The target was a peptidyl-prolyl cis-trans isomerase from Candidatus Pacearchaeota.

Target sequence: MAETVKKNDFIEINFTGKIKDGKIFDTTVKEMAEKEKLESQHKFEPFRLCVGQEMIISGVDSSFIGKKANEEYNIEVSPEKGFGKRNPNMMKIVSLNYFKQQNIMPQPGMYFNINNVLARIASVSGGRVILDFNNPLSGKNLVYDIKIRKLIMDVKEKAEILTEYFLGLPEDKFKIELNEKNISVSMETEMNEKLKKVLKEKIKEILNFDVVFEIEKSKREEK

Starting nanobody binder, numbered sequentially along the chain: QVQLVESGGGLVQAGGSLRLSCAASGRYSIILIMGWFRQAPGKERDIVAAILYGEGSTYYADSVKGRFTISRDNAKNTVYLQMNSLKPEDTAVYYCNADTFNPRTGRFSQSWGQGTQVTVSS

Every structure and binding outcome described here was predicted by computation rather than measured.

Carrying L52Y and E55V, both in CDR2, the binder formed a stronger predicted interaction than the starting sequence. Tyr52 kept the leucine's contacts with target Met110 and Phe112 but lost Tyr111. Val55 rested against target Met110, which the glutamate had only grazed. A nonpolar side chain plausibly suited the methionine better, although neither edit was tested alone. Both entered the parent sequence.

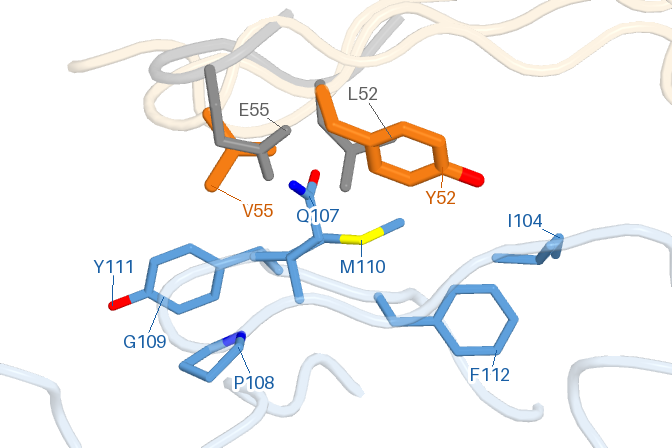
Close-up of L52Y and E55V near target Met110, Tyr111 and Phe112, with old side chains in gray, new ones in orange and target residues in blue. Dashes in these pictures mark polar contacts in a single prediction; the discussion ignores those that don't recur across predictions.

For I30T in CDR1 and Y52L in the second round, the computed result was weakened binding relative to the parent sequence. Binder position 30 only brushed target Gln41 with either side chain. Leu52 retained target Met110 but not Phe112, and binder Asp62 lost a hydrogen bond to target Asn103. Either loss may have contributed, and the edits were discarded.

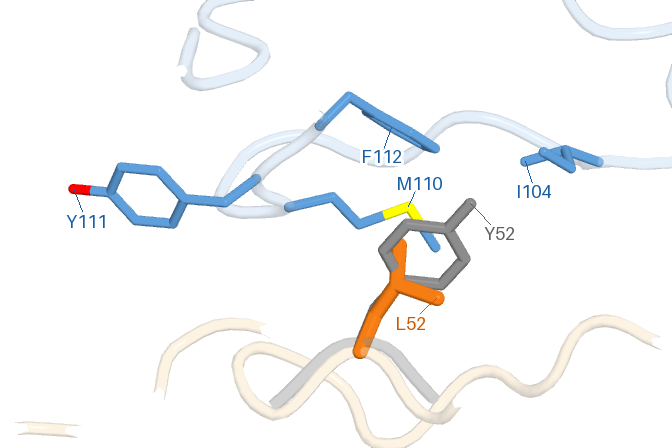
Close-up of Y52L with target Ile104, Met110, Tyr111 and Phe112.

Following Y52D alone, predicted binding was enhanced. Where the tyrosine had lain against target Met110 and Phe112, Asp52 contacted Met110 and Tyr111 and hydrogen-bonded to the Tyr111 backbone. Binder Ile33 also reached target Asn113, and binder Ser57 reached Met110. A short hydrogen-bond acceptor appeared to suit the exposed backbone of this target strand better than a bulky ring. Asp52 was carried forward.

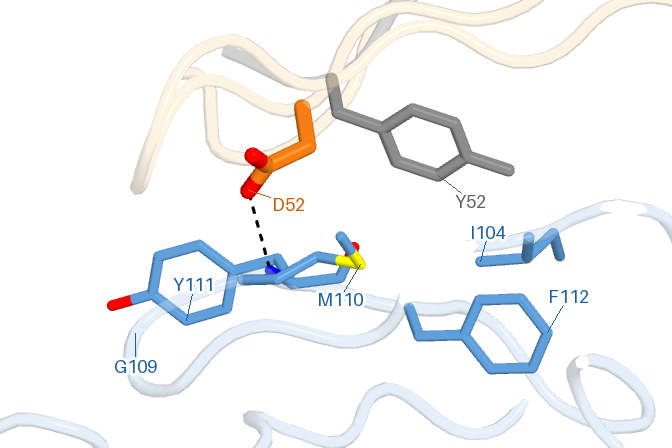
Close-up of Y52D with target Met110, Tyr111 and Phe112.

Per the model, V55I together with F101Y in CDR3 probably lowered affinity. Ile55 touched the same target residues as valine: Gln107, Gly109 and Met110. Tyr101 hydrogen-bonded to target Asn135 but gave up the phenylalanine's contacts with Phe83, Pro136 and Leu137, while binder Asp52 lost its packing against target Tyr111. The added hydroxyl may have drawn the ring away from a largely nonpolar patch. Neither edit was kept.

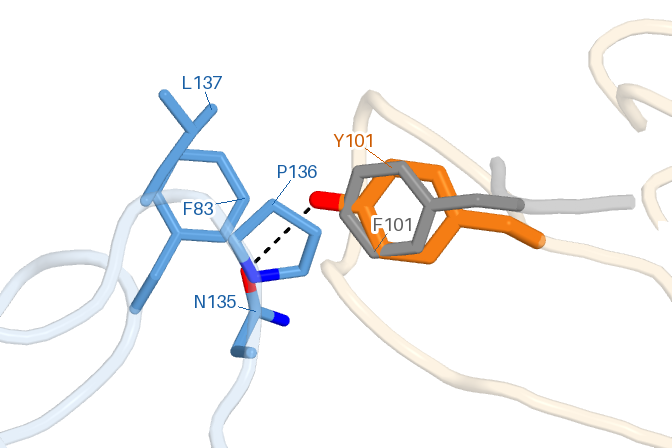
Close-up of F101Y with target Phe83, Asn135, Pro136 and Leu137.

With I33Y in CDR1 and D99H in CDR3, the modelled interaction was stronger than that of the parent sequence. Tyr33 kept target Asn113 and Leu118 but left Tyr111 and Phe112. His99 reproduced the aspartate's hydrogen bond to target Asn113 and its contact with Leu118, and binder Phe108 lost contact with that leucine. These contacts did not explain the gain. Both edits joined the parent sequence.

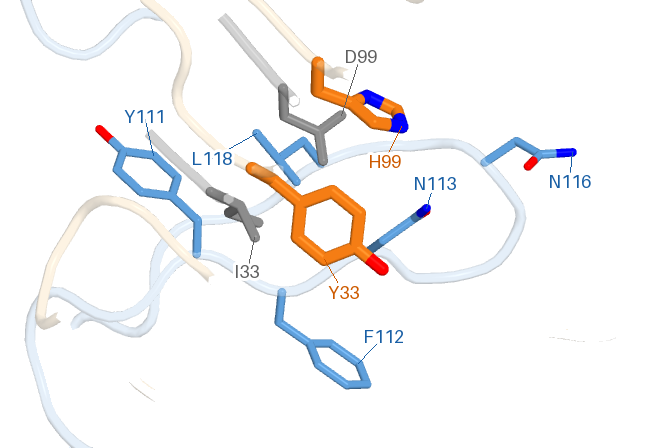
Close-up of I33Y and D99H with target Tyr111, Phe112, Asn113 and Leu118.

The prediction for R27T in CDR1 with Y53V in CDR2 was weakened binding. Arg27 had formed salt bridges with target Glu45, Glu164 and Glu171, despite the like charge of nearby Arg48, whereas Thr27 merely skimmed His42 and Lys43. Val53 lost the tyrosine's marginal contact with target Gln41, and the backbone hydrogen bond from binder Ile31 to Gln41 disappeared. Removing a positive charge from an acidic patch was the likeliest cause, and the pair was dropped.

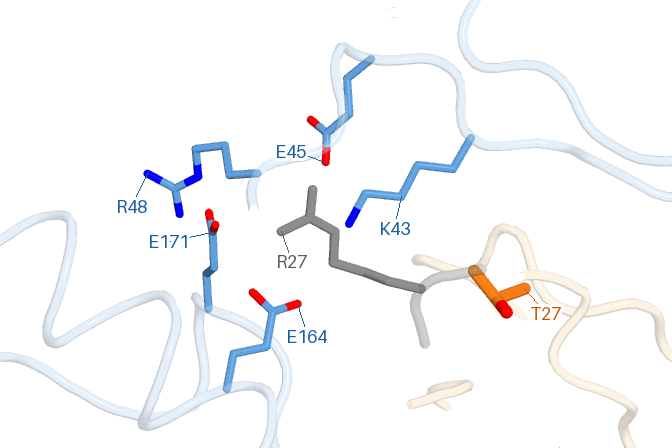
Close-up of R27T with target Lys43, Glu45, Arg48, Glu164 and Glu171.

After the CDR3 edits F108L and Q110N, computed binding was enhanced. Leu108 kept target Pro136 but not Asn135. Asn110 hydrogen-bonded to the backbone of target Asn116, a loop residue that the longer glutamine had scarcely reached. Binder His99 gained target Val117, while binder Ser57 lost Met110. The shorter amide may have been better placed for the backbone, though its effect was not isolated. Both edits were retained.

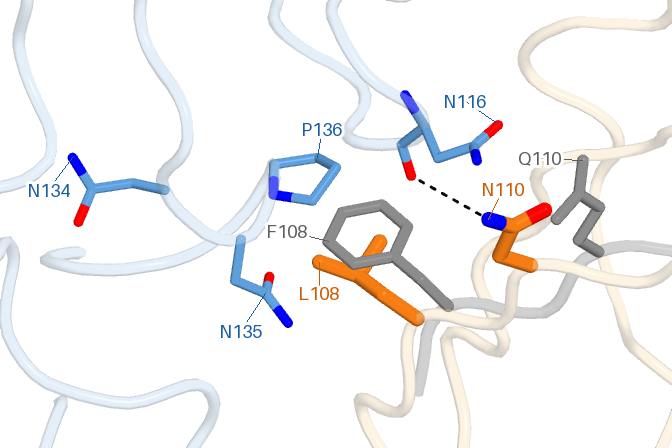
Close-up of F108L and Q110N with target Asn116, Asn135 and Pro136.

According to the model, D52Q with R107K in CDR3 probably lowered affinity by a large margin. Gln52 made only glancing contact with target Met110 and Tyr111 and lost the hydrogen bond to the Tyr111 backbone. Lys107 preserved the arginine's hydrogen bond to target Tyr165, which pointed to position 52 as the likelier cause. New hydrogen bonds from binder Asn97 and His99 to target Asn113 did not compensate. The parent sequence stood.

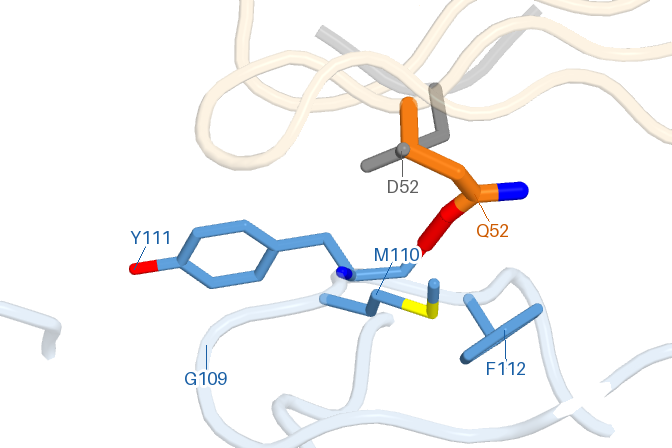
Close-up of D52Q with target Gly109, Met110, Tyr111 and Phe112.

Carrying the single reversion H99D, the binder had a weaker predicted interaction than the parent sequence. Asp99 hydrogen-bonded to target Asn113 and kept Leu118 but lost Val117, and binder Asn110 lost its bond to the target Asn116 backbone. Binder Ile30 and Tyr33 gained contacts, yet histidine remained preferred and was kept. Its ring probably covered the nonpolar valine and leucine better than a small charged group could.

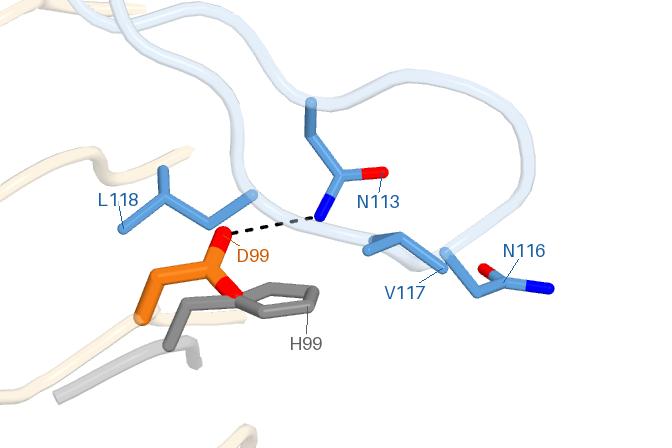
Close-up of H99D with target Asn113, Asn116, Val117 and Leu118.

For Y59L in CDR2 and G106R in CDR3, computed binding was essentially unchanged. Leu59 met target Ile104 as the tyrosine had. Arg106 preserved the backbone hydrogen bond to target Asn135 and added contacts with Ile57 and Phe83, while binder Thr105 lost target Met55. Gains and losses may have cancelled, and the edits were not adopted.

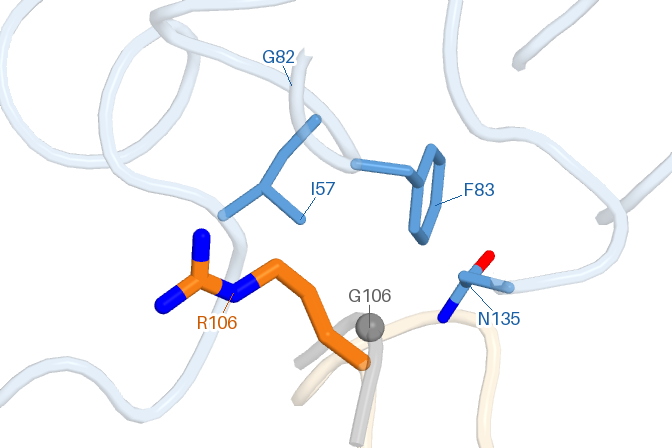
Close-up of G106R with target Ile57, Gly82, Phe83 and Asn135.

Following Y33I and V55S, predicted binding was greatly reduced. Ile33 contacted target Tyr111 and Phe112 in place of Asn113 and Leu118. Ser55 lost target Gln107 and Gly109 and hardly reached Met110. Binder Asp52 also lost Met110 and its bond to the Tyr111 backbone, and binder Tyr28 left target His42. The small polar serine may have loosened CDR2 from the strand, although Y33I could have shared the cost. Both were set aside.

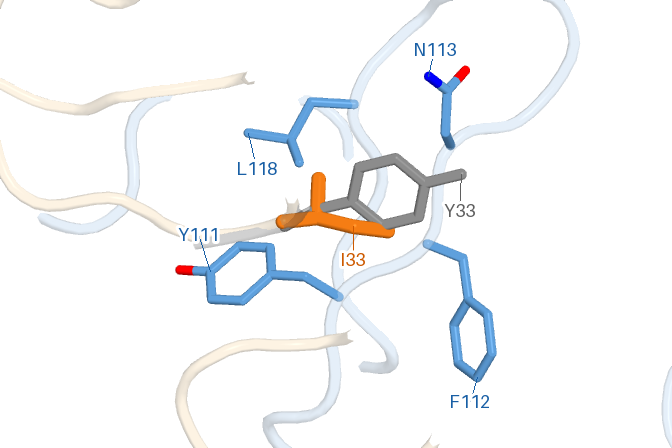
Close-up of Y33I with target Tyr111, Phe112, Asn113 and Leu118.

In the model, Y33I combined with H99T probably lowered affinity. Ile33 traded target Asn113 for Tyr111 and Phe112 while keeping Leu118. Thr99 hydrogen-bonded to target Asn113 but left Val117 and Leu118, and binder Asn110 again lost its backbone partner. The resemblance to H99D suggested that the missing ring at position 99 contributed. The parent sequence was unchanged.

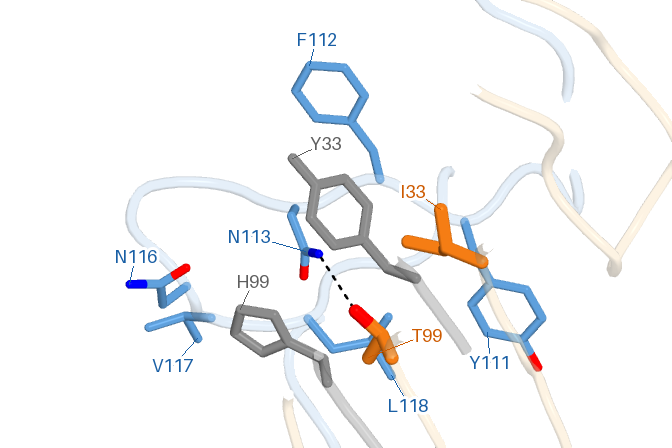
Close-up of Y33I and H99T with target Tyr111, Phe112, Asn113, Val117 and Leu118.

With L32I in CDR1 and N102S in CDR3, the modelled interaction was weaker than that of the parent sequence. Ile32 lay against target Tyr111 and Leu118 just as leucine had, and binder position 102 remained at the fringe of target Phe83. The contacts offered no explanation for the decline, and neither edit was carried forward.

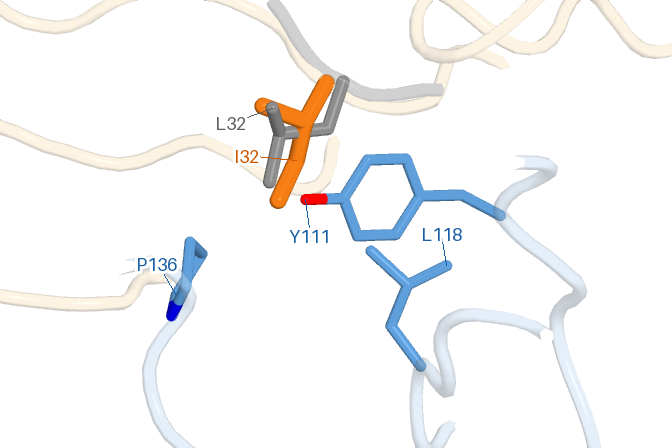
Close-up of L32I with target Tyr111, Leu118 and Pro136.

The computed outcome for Y28F in CDR1 with H99T was weakened binding. Phe28 kept the tyrosine's contacts with target His42 and Phe47. Thr99 held target Leu118 but not Val117, and the bond from binder Asn110 to target Asn116 was lost once more. Gains elsewhere, including a hydrogen bond from binder Asn74 to target Glu39, fell short. Position 99 was again the more likely cause, and the pair was rejected.

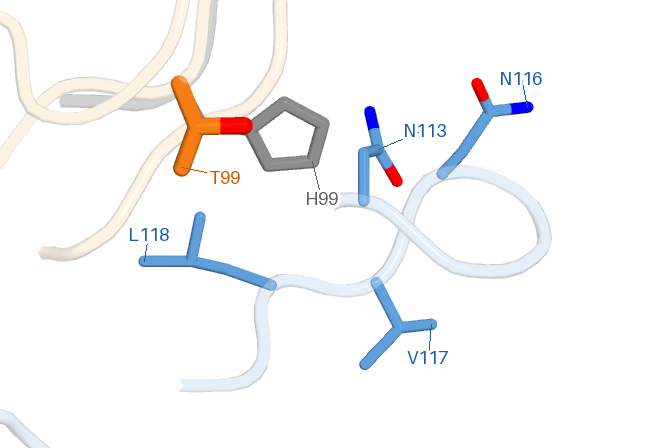
Close-up of H99T with target Asn113, Asn116, Val117 and Leu118.

Following H99F and F101L, predicted binding was largely unaltered. Phe99 covered target Val117 and Leu118 and added Asn113, consistent with a preference for a ring there. Leu101 kept only target Leu137, giving up Phe83, Asn135 and Pro136. Binder Tyr33 shifted from target Leu118 toward Tyr111 and Phe112, and binder Ile31 lost its bond to target Gln41. A gain at position 99 may have offset a loss at 101. Neither edit was adopted.

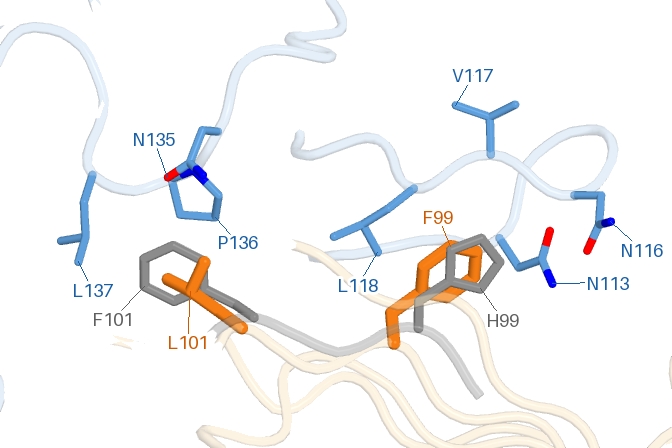
Close-up of H99F and F101L with target Asn113, Val117, Leu118, Asn135, Pro136 and Leu137.

Per the model, S57V in CDR2 with T105S in CDR3 probably did not alter affinity appreciably. Val57 made fuller contact with target Met110 than serine had, and Ser105 preserved the threonine's contact with target Met55. Both binder positions seemed tolerant of these small changes, and the parent sequence was retained.

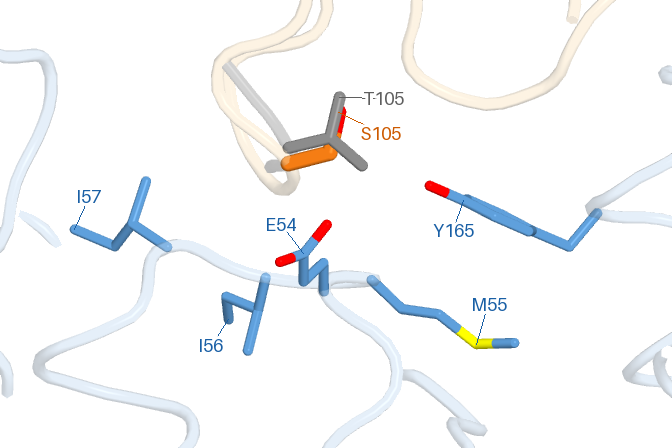
Close-up of T105S with target Glu54, Met55, Ile56, Ile57 and Tyr165.

The best design came from the seventh round and differed from the start by I33Y, L52D, E55V, D99H, F108L and Q110N. Its predicted binding was far better than that of the starting sequence, and its interface was modelled with confidence.

Final sequence: QVQLVESGGGLVQAGGSLRLSCAASGRYSIILYMGWFRQAPGKERDIVAAIDYGVGSTYYADSVKGRFTISRDNAKNTVYLQMNSLKPEDTAVYYCNAHTFNPRTGRLSNSWGQGTQVTVSS

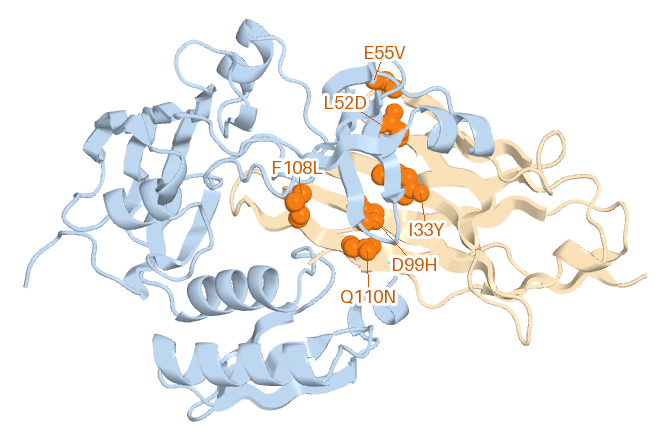
The whole final complex, with the target in pale blue, the binder in pale orange and side chains that differ from the start as orange spheres.

For this target, the predictions favored a short hydrogen-bond acceptor, aspartate, at binder position 52 against the target Tyr111 backbone, with valine at 55 against Met110. They favored a ring at binder position 99 over target Val117 and Leu118. Single edits supported Asp52 and His99, whereas Val55, Tyr33, Leu108 and the Asn110 bond to target Asn116 were supported only in combination.

The predictions also favored keeping binder Arg27 at the target's acidic patch around Glu45 and Glu164, and binder Phe101 against target Phe83, Pro136 and Leu137. Binder Arg104, never edited, formed a salt bridge with target Asp26, lay against Phe15 and Phe47, and paired its backbone with that of Ile57. Binder positions 57, 59, 105 and 106 appeared more tolerant. The substitutions to avoid were aspartate or threonine at 99 and, on evidence from paired edits, glutamine at 52, serine at 55, isoleucine at 33, tyrosine at 101 and loss of the charge at 27.